The binder covers a mostly helical surface of an EF-hand calcium-binding domain protein from Rozella allomycis, where a nonpolar patch is bordered by charged and polar side chains. It is a 71-residue minibinder that makes nearly all its contacts through its first helix.

Target sequence: MAELIPPFLTPKNQLSPLFEKIFTSIFKKYDLDQDGCLNKSELDAFALATNGEQFEEESLKKILELVEKNEQGFLTLKGFLQMYACQALADKDETWNDLKTHGFSYDYILEKMKRKEPIVPKHQIGRKNKSKKNHK

Starting binder sequence: QRLSPREARRLKRDKIRLELLLRRIDAQGYEGDPEARELRRMAEEAIAANDIDAIEELIDAIERFLERKAQ

A model of the two together, with the target as the first chain:
């Protein structure tokens, strides 16, 4: 049965245009100083949201060696997208879990596509919420 | 299913790391190398099986392969 939503990846194993946009919007959520890169603190917030804990420093270092970083060693948008292309190849279920965590469930994306509406995080539309996800 | 939550998260990250290493092989022009092709085949099988021991062995093997090719 053909999927109703396009696949994560193109035949060249790059993020498809739909998911490139979606993951770019997730990246921007964590790029608090809007410098186009995620520093350690921003990555820790991302890890807490997706894994329930900060990345172990050794594990983070090894992944960052393999993706694009800026001159300061911070993860660029391109590096973030590289990481998710690989995650989508390796584990589609975990990729959907990360998307759901950020307001992009399968049904929500499908609804937006059918209505030809912008695909933005569900919980950010029309809300002024301190978010339980940013517990301090 | 025998993995603790911490081990399951490590498996997730190891699978990402192994896929990134496979991309590095291609980016550096070794996709046609017979050893690289065998490493890729084994890596894809290990990832599909969630075989944590094989994944970690293949991460090491691919890192050594890339080091040898860089010399």

All structures and effects described here come from computation, not experiment. Each trial changes one binder residue in the reference, the best design up to that point.

## Trial 1: Glu19 to Ile

Glu19, on the binder's first helix, rests against the target's Cys86, Leu89 and Ala90. Summary for this change: a predicted setback. Isoleucine touches the same residues, but the salt bridges from binder Lys12 to target Asp98 and binder Lys15 to target Asp91 disappear. Those losses may outweigh any benefit of a more hydrophobic side chain.

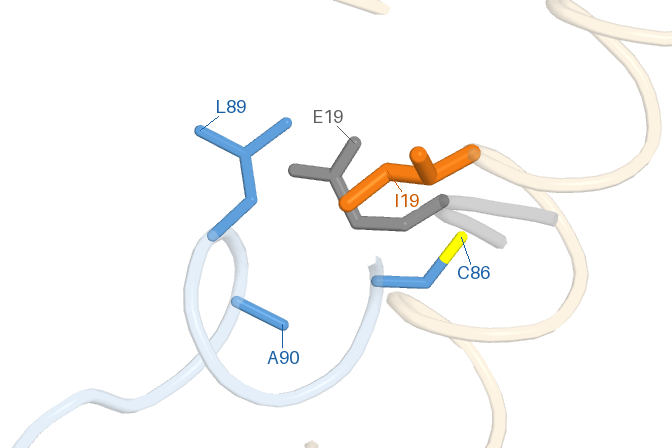
Glu19 to Ile beside Cys86, Leu89 and Ala90, with the old side chain gray, the new one orange and target residues blue. The close-ups each come from a single predicted structure, whose polar contacts are dashed; some don't hold up in repeat predictions, and the text doesn't count them.

## Trial 2: Leu21 to Phe

Leu21, further along that helix, touches the target's Leu66. In the modelled complex, phenylalanine here reduces affinity. The ring still meets Leu66 but finds no new partner, and binder Arg6 loses its salt bridge to target Glu56. The extra bulk may shift the helix.

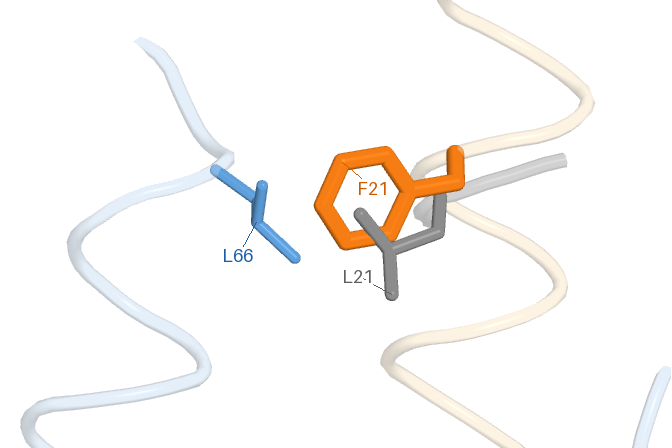
Leu21 to Phe beside target Leu66.

## Trial 3: Lys15 to Arg

Lys15 lies against the target's Ala90 and Asp91, hydrogen-bonding to the backbone of the former and forming a salt bridge with the latter. The arginine variant's predicted grip is looser than before. Only nonpolar contact with Ala90 remains at this position, suggesting that the broad guanidinium group fits less well than lysine's compact amine.

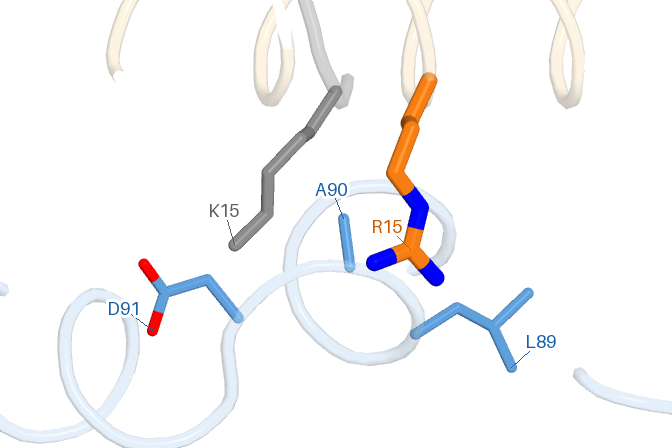
Lys15 to Arg with target Leu89, Ala90 and Asp91.

## Trial 4: Leu20 to Lys

Leu20 sits in the middle of the first helix, among the target's Leu66, Val67 and Cys86. Per the model, lysine probably lowers affinity sharply. The variant cannot be placed reliably on the target, so its contacts are unknown. Burying a charge in this nonpolar patch is likely costly.

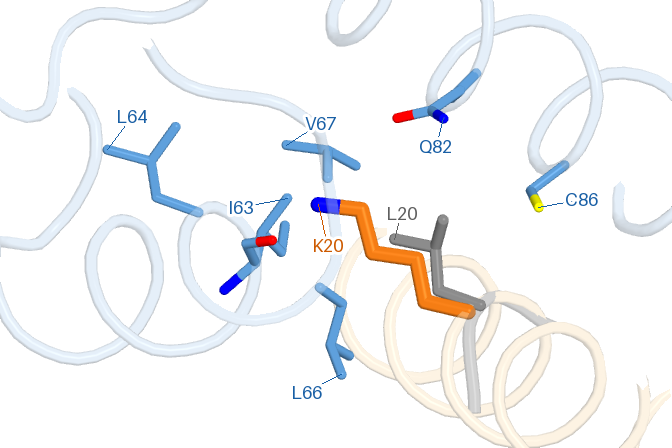
Leu20 to Lys, laid onto the reference pose, with target Ile63, Leu66, Val67 and Cys86.

## Trial 5: Ile16 to Tyr

Ile16, one helical turn before Leu20, leans on the target's Gln87. Summary for tyrosine: a large predicted setback. No dependable binding arrangement emerges, plausibly because the long, rigid ring does not fit the space isoleucine occupies.

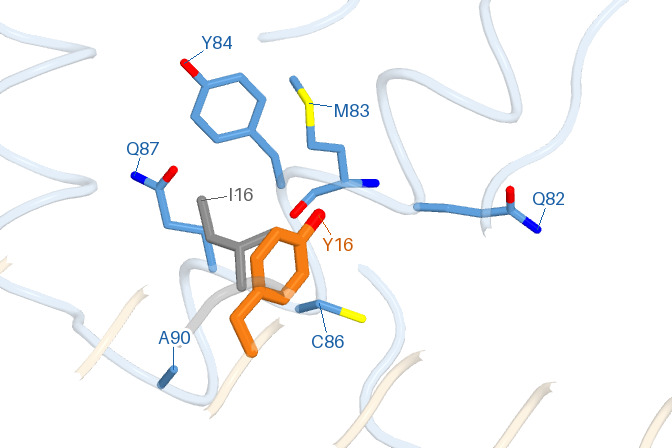
Ile16 to Tyr with target Met83, Cys86, Gln87 and Ala90.

## Trial 6: Arg13 to Glu

The binder's Arg13 touches only Ser59 of the target. In the computed complex, glutamate strongly enhances affinity, and this variant becomes the reference. Glu13 lies against the target's Phe55 and Ser59 and hydrogen-bonds to Ser59 and the backbone of Glu56. A carboxylate can accept hydrogen bonds where arginine cannot, which apparently outweighs its closeness to the negative charge of Glu56.

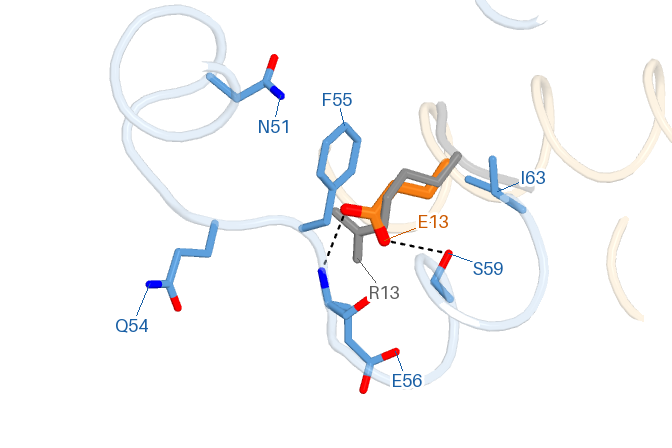
Arg13 to Glu with target Phe55, Glu56 and Ser59.

## Trial 7: Asp14 to Lys

Asp14, next to the new glutamate, has no persistent contact with the target. The lysine variant's modelled grip is looser than the reference's. Lysine has no lasting partner on the target either, so the contacts do not explain the loss.

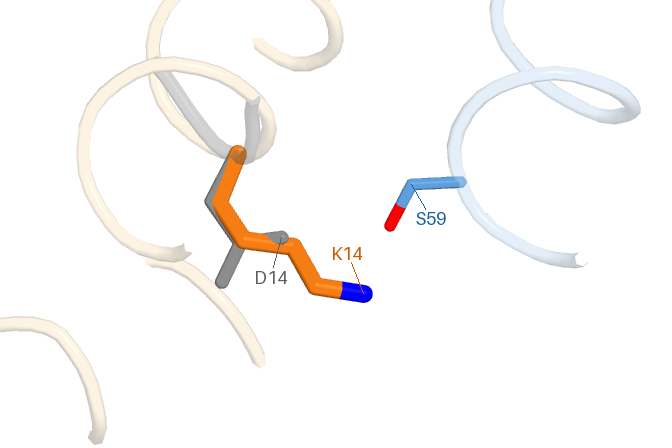
Asp14 to Lys with target Ser59.

## Trial 8: Ile47 to Leu

Ile47 reaches from the binder's second helix to the target's Ala90. Per the model, leucine probably leaves affinity about the same, and the reference keeps isoleucine. Leucine only grazes Ala90, suggesting that a close fit here matters little.

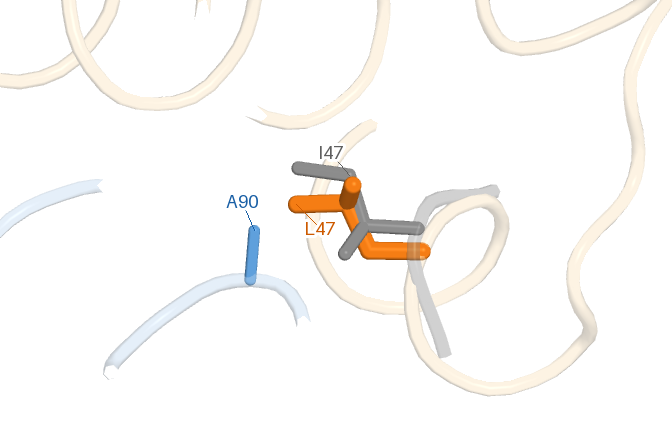
Ile47 to Leu beside target Ala90.

## Trial 9: Asp60 to Glu

Asp60, on the binder's third helix, does not engage the target. Summary for glutamate: a predicted neutral change, which is not carried forward. The longer side chain keeps the charge and also stays clear of the interface, which probably accounts for the result.

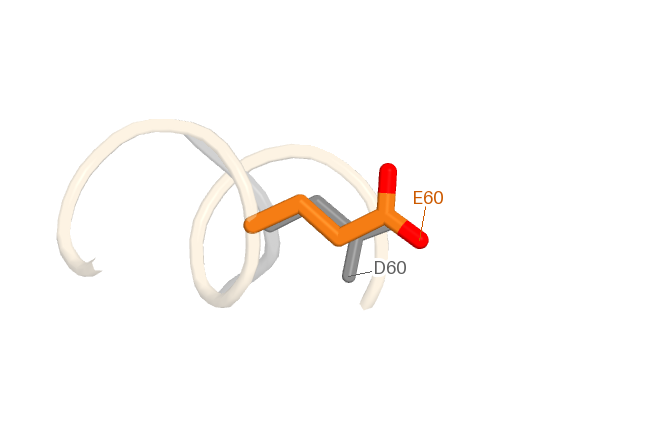
Asp60 to Glu, with no target residue near enough to draw.

## Trial 10: Arg24 to Lys

Arg24, late in the first helix, hydrogen-bonds to the backbone of the target's Glu65. In the modelled complex, lysine is roughly affinity-neutral, so arginine stays. Lysine gives up the bond and just brushes target Leu66, implying that this peripheral bond contributes little.

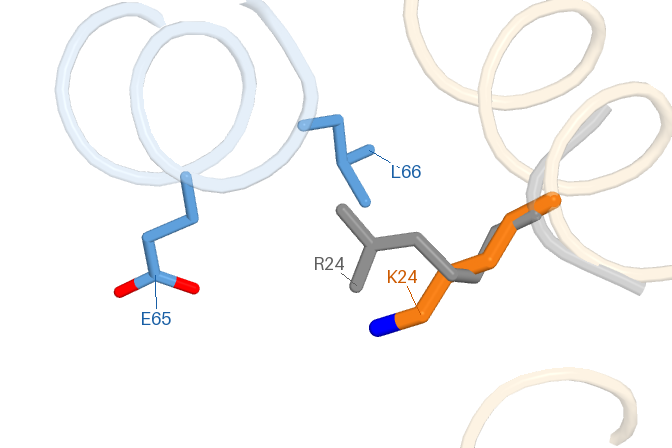
Arg24 to Lys with target Glu65 and Leu66.

## Trial 11: Lys15 to Arg, with Glu13 present

In the current reference, Lys15 still bonds to the target's Ala90 backbone and Asp91 side chain. The arginine variant's predicted grip is much looser than before. This time both the hydrogen bond and the salt bridge survive, although the close packing against Asp91 is lost. Shape may matter as well as charge, but the contacts hardly explain so large a drop.

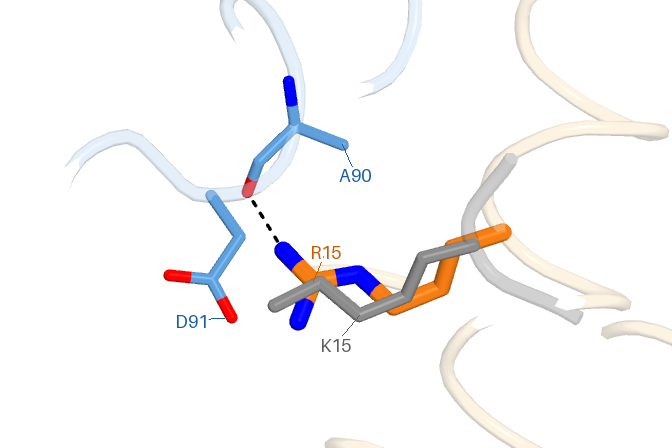
Lys15 to Arg with target Ala90 and Asp91.

## Trial 12: Lys15 to Leu

The same lysine, partner of target Ala90 and Asp91, is exchanged for an uncharged side chain. Per the model, leucine probably lowers affinity greatly. It touches Ala90 but can form neither polar bond, and binder Glu13 loses its bond to the target's Glu56 backbone. Together, the variants at this position suggest a need for both lysine's charge and its slender shape.

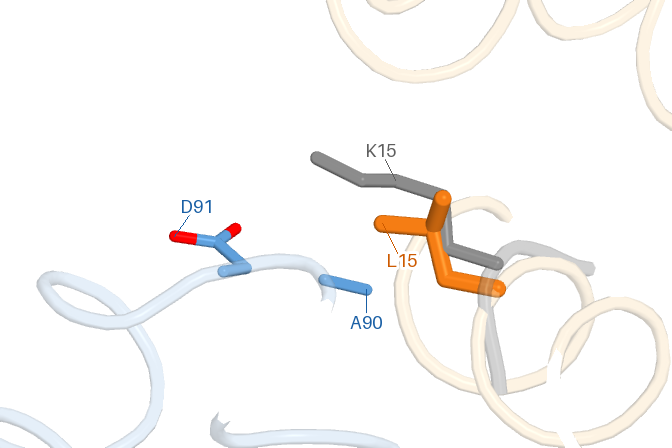
Lys15 to Leu with target Ala90 and Asp91.

## Trial 13: Arg17 to Val

The binder's Arg17 lies against the target's Lys62, bringing positive charges together. Summary for valine: a predicted improvement, and the variant becomes the reference. Val17 touches both Lys62 and Ile63, while binder Ile16 also reaches target Ile63 and binder Ile59 meets target Lys62. Removing the repulsion probably lets the nonpolar surfaces settle closer.

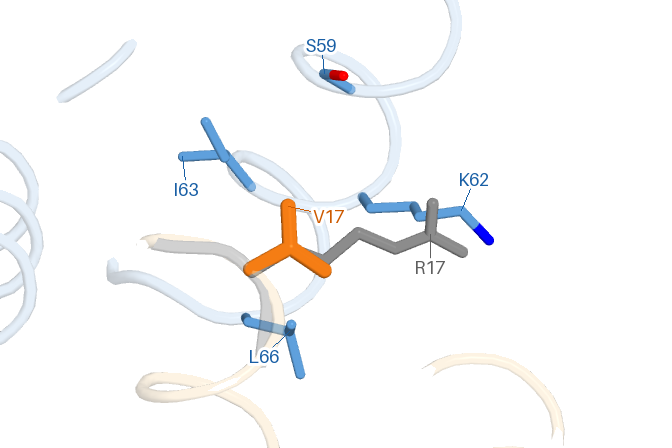
Arg17 to Val with target Ser59, Lys62, Ile63 and Leu66.

## Trial 14: Leu21 to Thr

Leu21 continues to rest on the target's Leu66. In the computed complex, threonine reduces affinity. This shorter, more polar side chain scarcely reaches Leu66. Since phenylalanine also fares worse, the site seems to suit a medium-sized aliphatic residue.

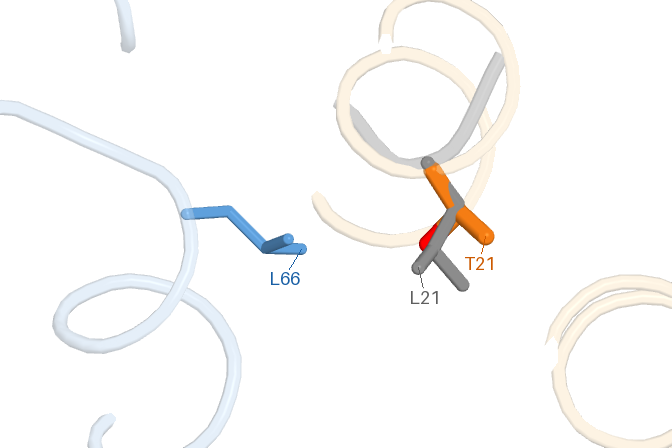
Leu21 to Thr beside target Leu66.

## Trial 15: Ile16 to Arg

Ile16 now contacts the target's Ile63 as well as Gln87. The arginine variant's predicted grip is far looser than before. Arginine touches Ile63 and Met83 and hydrogen-bonds to Gln87, while binder Arg23 loses its bond to the backbone of target Asn13. As with tyrosine, a larger, more polar side chain appears ill suited to this spot, even with a new hydrogen bond.

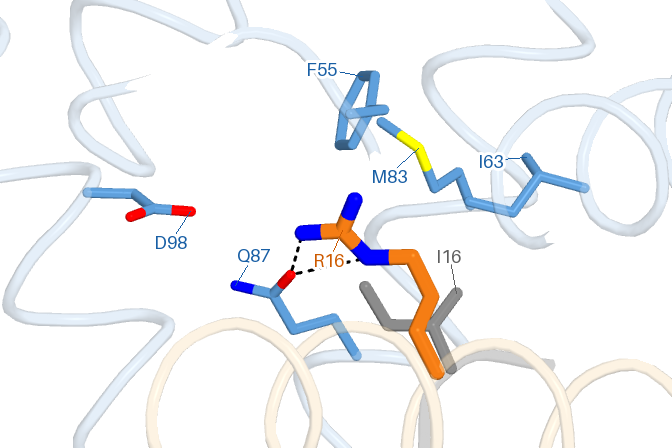
Ile16 to Arg with target Ile63, Met83 and Gln87.

## Trial 16: Leu20 to Phe

In this reference, Leu20 nestles among the target's Ile63, Leu66, Val67 and Cys86. Per the model, phenylalanine probably lowers affinity substantially. The ring trades Ile63 for Gln82, and binder Glu19 and Arg24 lose touch with target Ala90 and Leu66, respectively. Given the lysine result too, the patch seems to require leucine's size as well as its nonpolar character.

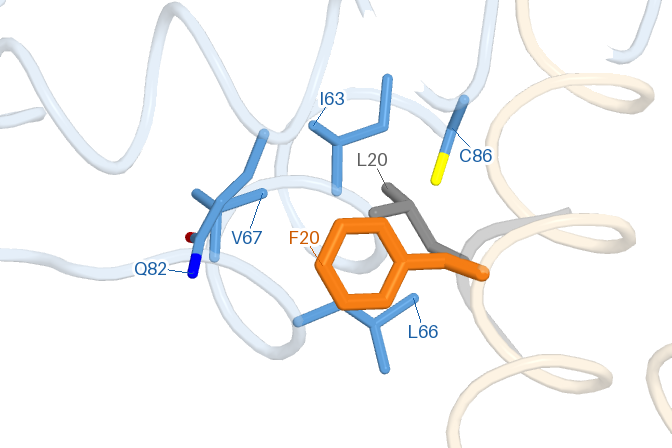
Leu20 to Phe with target Ile63, Leu66, Val67, Gln82 and Cys86.

## Trial 17: Lys12 to Asn

Lys12, on the first helix, forms salt bridges with the target's Glu94 and Asp98 and hydrogen-bonds to its Asn51. Summary for asparagine: a predicted setback. It still touches Glu94 and bonds to target Gln87, but this short, neutral side chain probably cannot make up for the lost charge pairing.

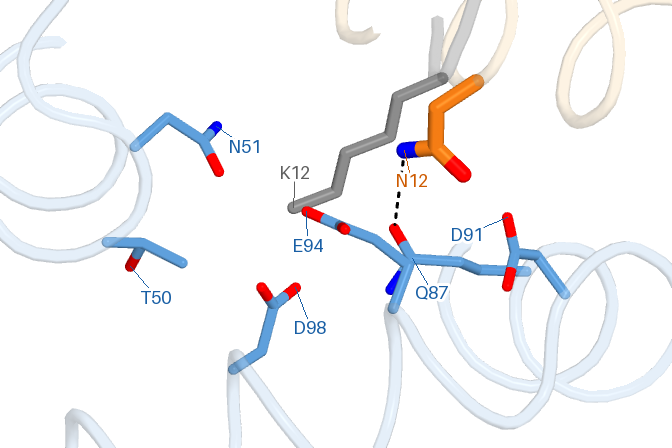
Lys12 to Asn with target Asn51, Gln87, Glu94 and Asp98.

## The resulting design

The best design overall carries Arg13 to Glu and Arg17 to Val. It is predicted to bind far better than the starting binder, with a confidently modelled interface.

Final binder sequence: QRLSPREARRLKEDKIVLELLLRRIDAQGYEGDPEARELRRMAEEAIAANDIDAIEELIDAIERFLERKAQ

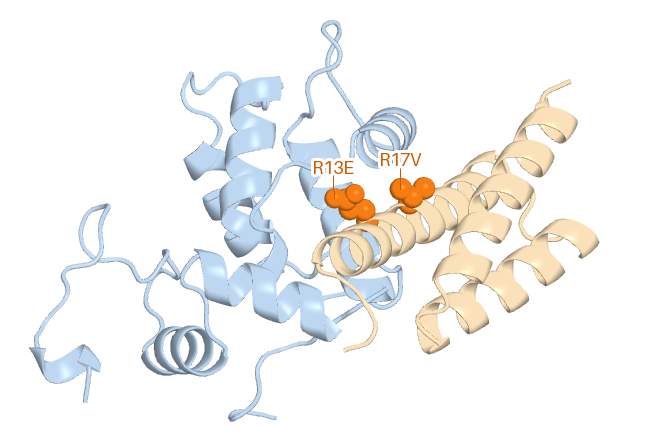
The final complex, with the target pale blue, the binder pale orange and the changed side chains as orange spheres.

The predictions favor a first helix with compact aliphatic side chains at its center: Ile16, Val17, Leu20 and Leu21, together covering the target's Ile63, Leu66, Val67 and Cys86. Positions 16 and 20 are especially sensitive to the aromatic and positively charged replacements tried, and position 21 prefers leucine to a bulkier or a smaller, polar residue.

Around this core, the models favor lysine at binder position 12, facing target Glu94 and Asp98, and at position 15, facing target Asp91. Position 13 does best with glutamate, which accepts hydrogen bonds from the target's Ser59 and Glu56 backbone, and position 19 prefers glutamate to isoleucine. Conservative changes at positions 24, 47 and 60 make little computed difference.

The predictions argue against positive charge beside target Lys62, extra bulk or charge in the nonpolar patch, and replacing Lys15, even with arginine. They also disfavor lysine at binder position 14, although that position makes no lasting contact with the target.